Substitutions in an antibody Fv designed against a Fis family transcriptional regulator

Target, a Fis family regulator from Gammaproteobacteria (possibly a single domain): MKKSDKKIEKTLREALTAVCDEALGTIKGFVWLTHLVNFDVFPQSLKIVCVFETDDEQKQALDAQQDVFLYDHIQAKLSAVNIKIKNIRSHVFFDSEETCQRLHGGKWEERFKRLSTLH

Starting Fv: VH: EVQLVQSGAEVKKPGESLKISCKGSGYTFTTQVRGWVRQMPGEGLEWLGIIITSSGKAKYSPSFQGQVTISVDKSINTAYLHWSSLKASDTAMYFCARINLYVSFGDDDGFYFDPWGQGTLVTVSS VL: EIQMTQSPSTLSASVGDRVTITCRASQSNDIFLAWYQQKPGKAPKLLIYKVSKRQSGVPSRFSASGSGTEFTLTISGLQPDDFATYYCQQRKIRRPAFGQGTKVEIK

Computed backbone of the complex, before any changes:
């Protein structure tokens, strides 16, 4: 990984940790988030995956439009560190521990590999 | 670098109140979730609860619900563990730790339960 | 809810020995399992995260592996500094689950 990529990675981790902390206090069922990125195609390749504990909690959060909270806070934190995302909604994805357990036996590295492939 | 510094050891009597502290310093954005862990003499680690410092919302282990209060003073990046009335069975070592909620697949990954405070020994005896 | 069970509870070994500690989880996890070292009167110290990744400054004699519900920590060539209690832990944000610990003692 290039030195400039490591700096961007650190910046992403710091900004998105702040979103994660706020979401944990606000969104029932939210448990963690991560990013997936190919630095050769940055920021277009950036994917942010927001993970809920259960399928029901994910559904309830989306039905209550709490995805808007995540879009807005992610956009704000990335903008604050000069990472411009044209359409934030195309970069944010939702998932659950239950779905990963059911489809991939709880193996998140395997699931994220498929998510990166599917776009 | 993130550090968690806990308040000093306490010797108390049953029925007294006590509030111990866990102050974060250095890299404050990554210390938003604090957890408390109890270790009884000669025993393993027991999770007590967490606090999300940004909202002040606490969540407790069912075993400790109603026995302690977890709170935060956001302005000084300090979390607290509070007993209104101590019991002899509260004698233990108490650790705080940062709970890292973010998972990175890059080279310099975030940490899960890291750092830990140095611990606060609480002794309650008549 | 995730339950973590460690074995053995206590292990006696000599300097230079290879020791293996096992942790069993009630549910599979491949990125949230961690190992900690604790010495008497001290805070736990993170050794391993994401099942097998060594934390910065951890000697290469520590290794870990596992998948599904079974995970191991191995110390190859035990040193005097390694006599401590070791805990596995699965991160569950609402309810962290620790194993009960394995004490590694000098023989």
């Amino acid at each position: 990984m290039k030195k400039s990529d490591k700096k961007i990675e650190k910046t992403l981790r710091e900004a998105l940790t702040a979103v994660c902390d706020e979401a944990l206090g606000t969104i029932k069922g939210f448990v963690w988030l991560t990013h997936l990125v190919n630095f050769d195609v940055f920021p277009q390749s950036l994917k942010i995956v927001c993970v809920f504990e259960t399928d029901d909690e994910q559904k309830q959060a989306l039905d209550a439009q709490q995805d808007v909270f995540l879009y807005d806070h992610i956009q704000a934190k990335l903008s604050a560190v000069n990472i411009k995302i044209k359409n934030i909604r195309s970069h944010v994805f939702f998932d659950s521990e239950e779905t990963c357990q059911r489809l991939h036996g709880g193996k998140w590295e395997e699931r994220f590999k498929r998510l990166s492939t599917l776009h | 670098e993130v550090q968690l510094v806990q308040s000093g050891a306490e010797v108390k009597k049953p029925g007294e109140s006590l509030k111990i502290s866990c102050k974060g310093s250095g890299y404050t954005f990554t210390t938003q979730v604090r957890g408390w862990v109890r270790q009884m003499p000669g025993e393993g680690l027991e999770w007590l609860g967490i606090i999300i410092t940004s909202s002040g919302k606490a969540k407790y282990s069912p075993s400790f619900q109603g026995q302690v209060t977890i709170s935060v003073d956001k302005s000084i990046n300090t979390a607290y563990l509070h007993w209104s009335s101590l019991k002899a069975s509260d004698t233990a070592m108490y650790f705080c730790a940062r709970i890292n909620l973010y998972v990175s697949f890059g080279d310099d990954d975030g940490f899960y339960f890291d750092p830990w405070g140095q611990g606060t020994l609480v002794t309650v005896s008549s | 809810e995730i339950q973590m069970t460690q074995s053995p509870s206590t292990l006696s070994a000599s300097v230079g020995d290879r020791v293996t500690i096992t942790c069993r989880a009630s549910q599979s996890n491949d990125i949230f399992l961690a190992w900690y070292q604790q010495k008497p009167g001290k805070a736990p110290k993170l050794l391993i995260y994401k099942v097998s990744k060594r934390q910065s400054g951890v000697p290469s004699r520590f290794s870990a592996s596992g998948s599904g519900t079974e995970f191991t920590l191995t110390i190859s060539g035990l040193q005097p500094d390694d006599f401590a209690t070791y805990y596995c832990q699965q991160r569950k944000i609402r309810r962290p689950a620790f194993g009960q610990g394995t004490k590694v003692e000098i023989k």

The site spans a helical face (Glu9 to Gly25), a strand (Val31 to Leu36), an acidic patch (Glu53, Glu57) and a helix bearing Trp108, Glu109 and Phe112. Initially, CDR-H3 contacts the helical face, the strand and Phe112, while CDR-L3 meets the acidic patch.

Binder residues are marked HC (heavy chain) or LC (light chain), and unmarked residues belong to the target. Numbering is sequential along each chain. All structures and binding effects are computed, not measured, and may be mistaken. Each round modifies the reference, the best design so far, and is compared with it.

1. HC L101R/Y102D, in CDR-H3, gives a predicted loss. HC Leu101 rests on Cys20 and Leu24, while HC Tyr102 lies against Arg13, Leu16 and the strand, hydrogen bonding to the side chain and backbone of His35. The variant cannot be placed reliably, perhaps because charged groups are costly to bury on this partly nonpolar surface. The starting design remains the reference.

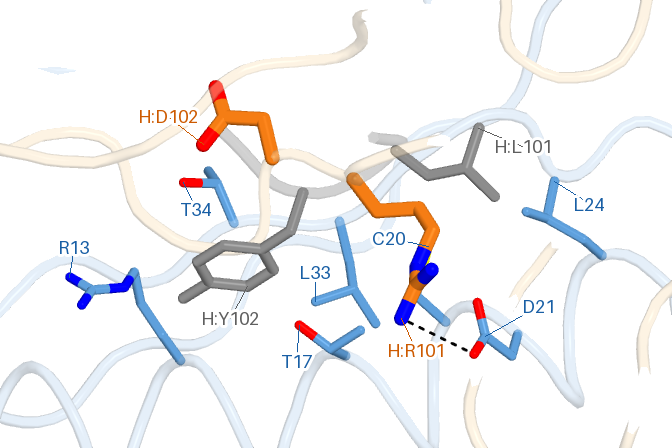
HC L101R/Y102D near Arg13, Cys20, Leu24 and Leu33, with old side chains gray, new ones orange and target residues blue. Throughout, dashed lines are the polar contacts of just the one model drawn; the discussion ignores those that don't recur across predictions.

2. With HC F105W (CDR-H3) and LC S28P (CDR-L1), predicted binding is essentially unchanged. The larger ring keeps Glu109 and Phe112 and trades Thr34 for Leu36 and Trp108. Proline lacks the hydroxyl of LC Ser28, and the hydrogen bond to the Gly105 backbone disappears, as do the contact of LC Ile93 with Leu24 and the salt bridge from LC Arg94 to Glu57. These effects may cancel, and neither substitution is kept.

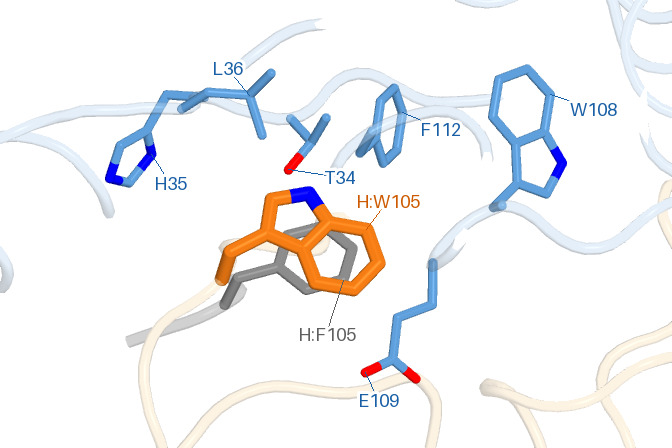
HC F105W with Thr34, Leu36, Trp108, Glu109 and Phe112.

3. HC I52W/L101F, in CDR-H2 and CDR-H3, reduces predicted binding. Both original side chains touch Leu24, and enlarging them together may crowd it. With no dependable model of the complex, this remains conjecture. The pair is dropped.

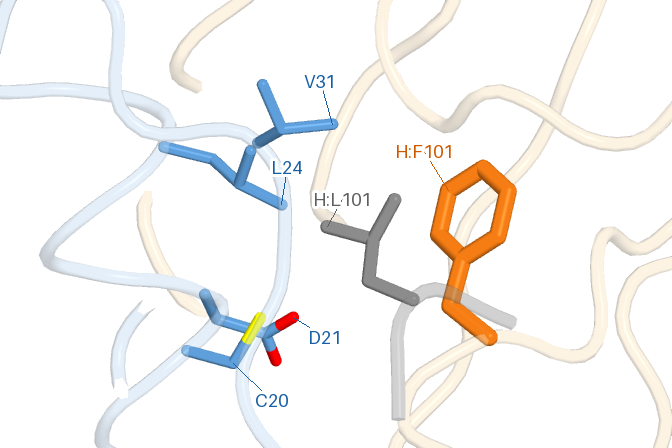
HC L101F beside Cys20, Asp21, Leu24 and Val31.

4. HC V33I (CDR-H1) with LC K92H (CDR-L3) brings a predicted gain. HC Ile33, like the valine, only grazes Leu24. LC His92 packs against Val31 instead of forming the lysine's salt bridge with Glu53, but LC Arg95 now pairs with that glutamate. The gain may come from adding packing while still satisfying the charge. Both substitutions enter the reference.

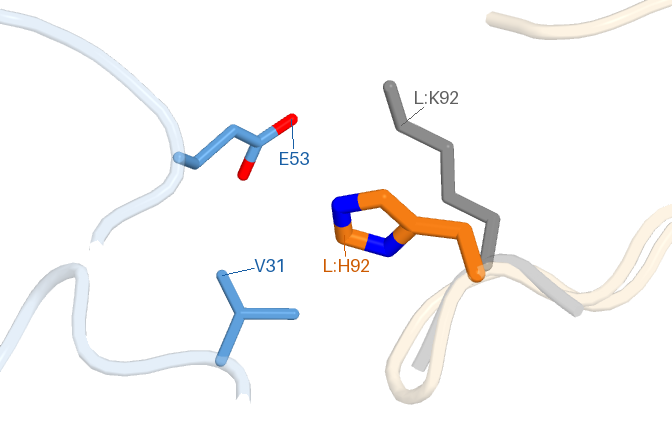
LC K92H with Val31 and Glu53.

5. LC N29E/I93N, in CDR-L1 and CDR-L3, causes a large predicted loss. LC Asn29 scarcely reaches Gly106, whereas LC Ile93 covers the nonpolar Leu24 and Val31. No trustworthy binding geometry emerges. An amide is probably a poor cover for these side chains, and added negative charge may suit the acidic target badly. The reference stands.

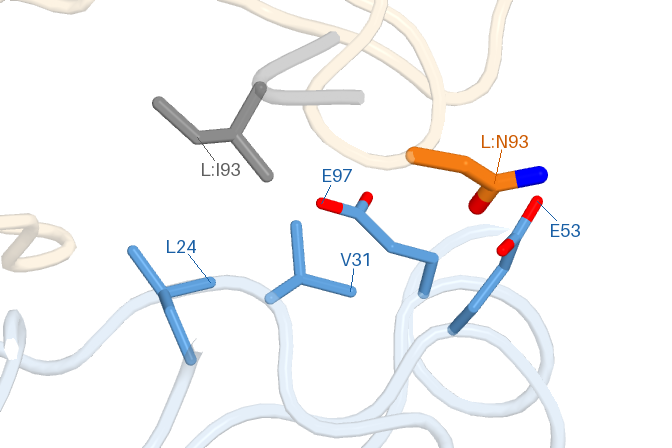
LC I93N near Leu24, Val31, Glu53 and Glu97, with the variant laid onto the earlier design's pose.

6. For HC K57R/V103N, in CDR-H2 and CDR-H3, predicted binding is reduced. HC Lys57 hydrogen bonds to the Gly25 backbone, and HC Val103 lies against Trp32 while its own backbone bonds to Thr34. The variant's placement is uncertain. Since arginine preserves the charge, a polar asparagine against Trp32 is the more obvious suspect, though neither is tested alone. Both are discarded.

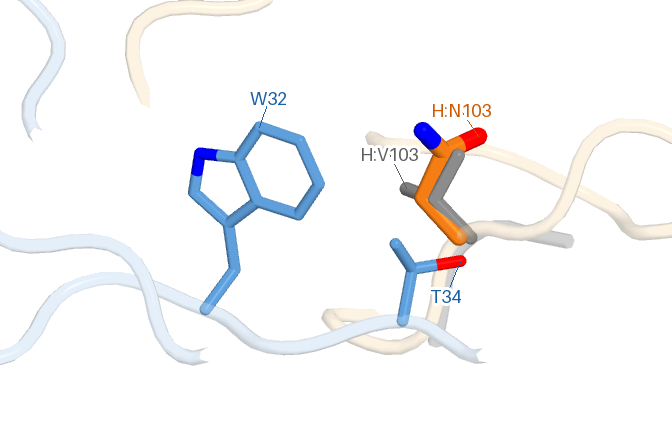
HC V103N beside Trp32 and Thr34.

7. HC S104T (CDR-H3) and LC S28N (CDR-L1) together give a predicted loss. LC Asn28 retains the hydrogen bond to the Gly105 backbone and adds packing on Gly105 and Gly106. HC Thr104, despite its hydroxyl, loses the serine's bond to Glu9, and LC His92 leaves Val31. These losses apparently outweigh new contacts from HC Phe29 to Glu14 and HC Thr31 to Asp21. Both serines stay.

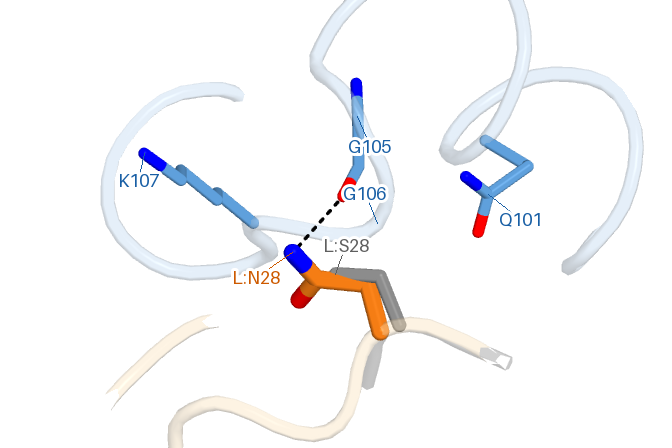
LC S28N with Gln101, Gly105, Gly106 and Lys107.

8. HC L101I/Y102H, in CDR-H3, lowers predicted binding. The isoleucine keeps Leu24 and adds Cys20. The histidine still hydrogen bonds to His35, but loses the tyrosine's bond to that residue's backbone and its packing on Thr34 and His35. LC His92 also slips off Val31. The smaller ring probably fills the space between helix and strand less well, and the reference is retained.

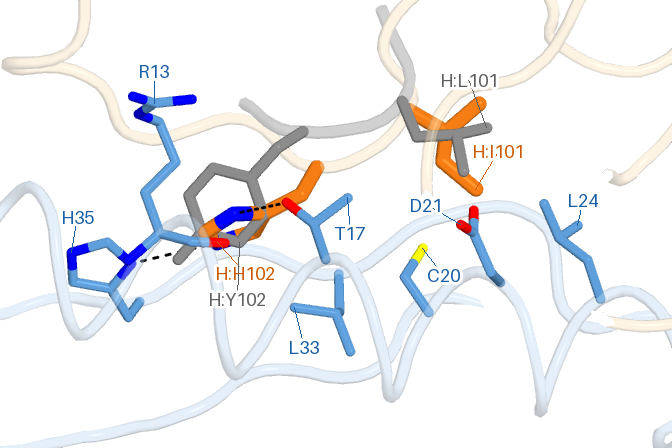
HC L101I/Y102H among Arg13, Thr17, Cys20, Leu24, Leu33 and His35.

9. HC L101T/G106Y, also in CDR-H3, improves predicted binding. HC Thr101 keeps the Leu24 contact and adds a hydrogen bond to Asp21. HC Gly106 has no lasting contact, but tyrosine there spreads over Glu9, His35, Leu36, Val37 and Phe39 and hydrogen bonds to the Val37 backbone. Covering this extra surface plausibly more than repays a lost contact between HC Phe105 and Trp108. The pair is carried forward.

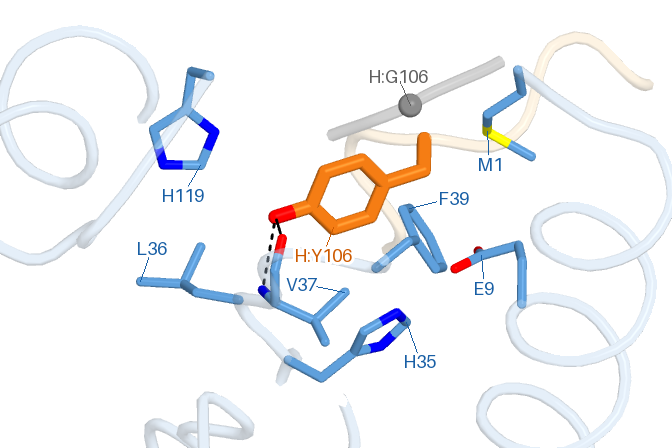
HC G106Y with Glu9, His35, Leu36, Val37 and Phe39.

10. HC S104G (CDR-H3) with LC I31L (CDR-L1) yields a predicted loss. The leucine adds Trp32 to the isoleucine's contact with Trp108, but glycine forfeits the hydrogen bond to Glu9. Elsewhere, HC Thr101 releases Asp21 and HC Phe105 moves from Trp32 to Leu36, while HC Val103 and LC Ser28 gain bonds to Leu33 and Gln101. As in round 7, the loss accompanies removal of HC Ser104, suggesting that its bond matters. Neither change is adopted.

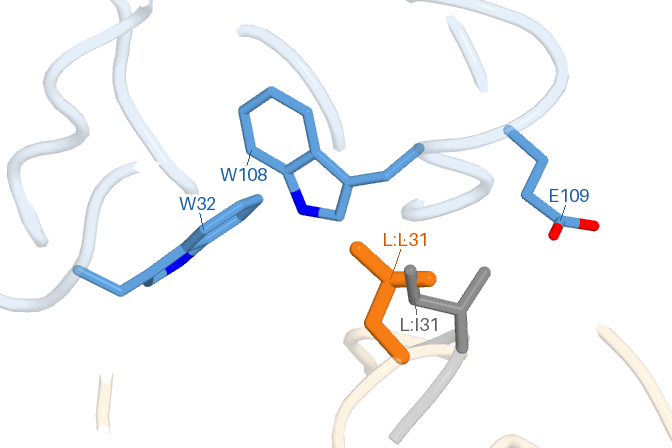
LC I31L beside Trp32, Trp108 and Glu109.

11. HC T31N/T53P, in CDR-H1 and CDR-H2, produces a predicted gain. HC residue 31 only brushes Asp21 in either form, HC residue 53 makes no persistent contact, and HC Lys57 loses its packing on Gly25. The contacts do not explain the gain, although proline may stiffen the loop in a useful shape. This variant becomes the reference.

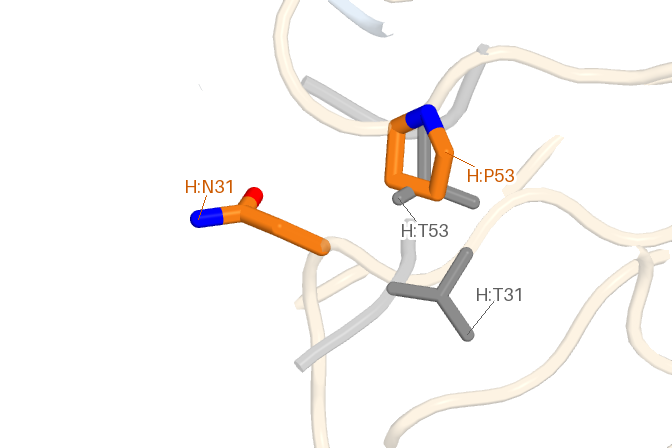
HC T31N/T53P, with the old binder laid onto the new pose and no target residue close enough to be drawn.

12. HC N31T/T101L, which restores starting residues in CDR-H1 and CDR-H3, reduces predicted binding. HC residue 31 remains peripheral. The leucine keeps Leu24 but cannot make the threonine's hydrogen bond to Asp21, and HC Phe105 loses Trp32. A new bond from HC Ser54 to the Asp21 backbone seems insufficient compensation. The reversions are rejected.

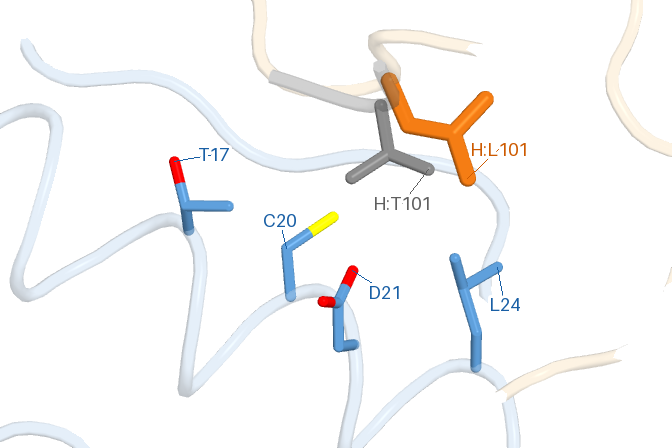
HC T101L with Thr17, Cys20, Asp21 and Leu24.

13. With HC T101F/F105L, in CDR-H3, predicted binding is improved. HC Phe101 gives up the Asp21 bond, stays on Leu24 and forms a main-chain hydrogen bond with Leu33. HC Leu105 keeps Phe112 but releases Trp32, Thr34 and Glu109. HC Asn100 now bonds to Thr17, and HC Tyr102 reaches Glu9 and Cys20 while losing its bond to the His35 backbone. LC Ile31 leaves Trp32, and LC His92 loses a bond to Glu53.

The loop appears to settle into a better overall fit, so the Asp21 bond is evidently dispensable. HC Phe101 accompanied a predicted loss in round 3, which may reflect its tryptophan partner or the different background. Both substitutions join the reference.

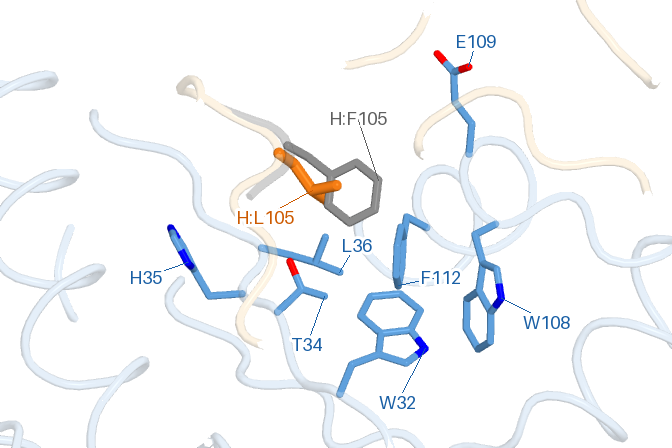
HC F105L with Trp32, Thr34, Trp108, Glu109 and Phe112.

14. HC I33P/I52V, in CDR-H1 and CDR-H2, gives a predicted loss. The valine still touches Leu24, but proline only skims Asp21, where HC Ile33 packs, and HC Lys59 loses its hydrogen bond to the Leu24 backbone. HC Gln32 gains Thr17, and HC Phe101 and HC Phe111 gain Trp32, yet the smaller side chains may fit the helix less closely. Both isoleucines are kept.

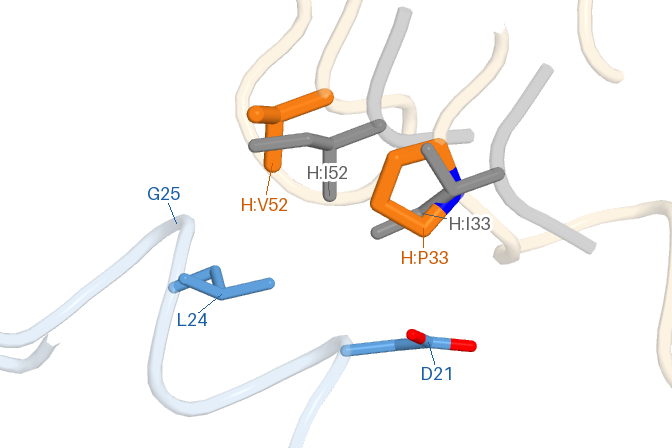
HC I33P/I52V near Asp21, Leu24 and Gly25.

15. Under HC S55L (CDR-H2) and LC S28G (CDR-L1), predicted binding is reduced. The leucine turns a glancing contact with Gly25 into packing on Glu22 and Gly25, while LC residue 28 stays marginal. In CDR-H3, however, HC Asn100 loses its bond to Thr17, and HC Tyr102 loses its bond to Glu9 and its packing on His35. Contact at the rim seems to come at the center's expense, and the pair is dropped.

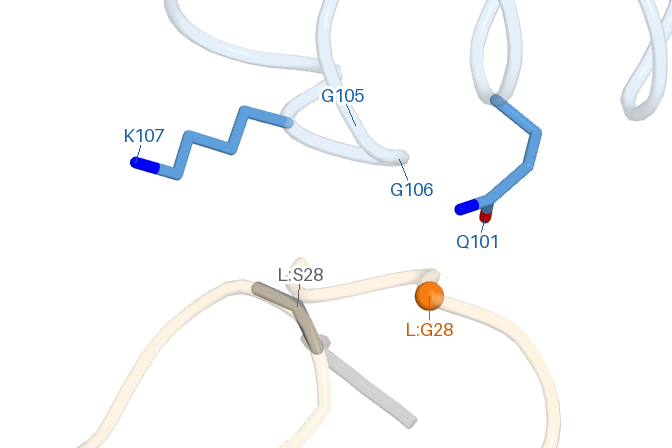
LC S28G beside Gln101, Gly105, Gly106 and Lys107.

The best design is that of round 13, carrying HC T31N/V33I/T53P/L101F/F105L/G106Y and LC K92H. Its interface is modelled with confidence, and its predicted gain over the start is large.

Final Fv: VH: EVQLVQSGAEVKKPGESLKISCKGSGYTFTNQIRGWVRQMPGEGLEWLGIIIPSSGKAKYSPSFQGQVTISVDKSINTAYLHWSSLKASDTAMYFCARINFYVSLYDDDGFYFDPWGQGTLVTVSS VL: EIQMTQSPSTLSASVGDRVTITCRASQSNDIFLAWYQQKPGKAPKLLIYKVSKRQSGVPSRFSASGSGTEFTLTISGLQPDDFATYYCQQRHIRRPAFGQGTKVEIK

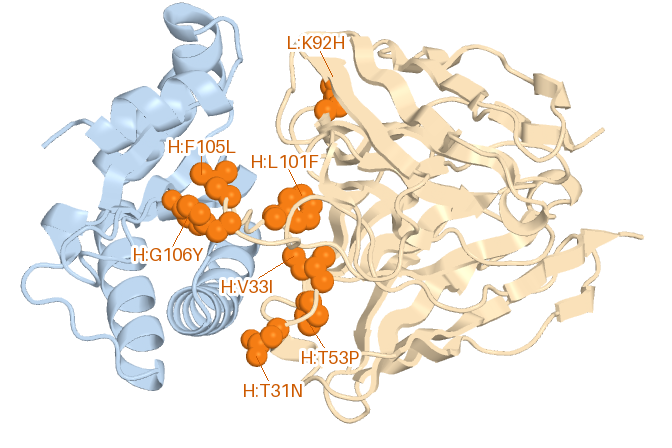
The final complex, with the target pale blue, the binder pale orange and side chains that differ from the start as orange spheres.

Because substitutions came in pairs, preferences at single positions are inferences. The predictions favor an interface centered on CDR-H3, with tyrosine at HC 102 between helix and strand and another at HC 106 reaching Val37 and Phe39. They favor serine at HC 104 for Glu9, and nonpolar side chains at HC 101, 103 and 105 for Leu24, Trp32 and Phe112, with backbone hydrogen bonds to Leu33 and Thr34.

Around this core, the preferred design has isoleucines at HC 33, HC 52 and LC 93, and lysines at HC 57 and 59 that bond to the backbone of Gly25 and Leu24. Charges are matched by LC Arg94 with Glu53 and Glu57, LC Arg91 with Glu97, and HC Asp109 with Arg13. The predictions argue against charging HC 101 and 102, making HC 103 or LC 93 polar, enlarging HC 52 and 101 together, and adding peripheral contacts that disturb the hydrogen bonds of CDR-H3.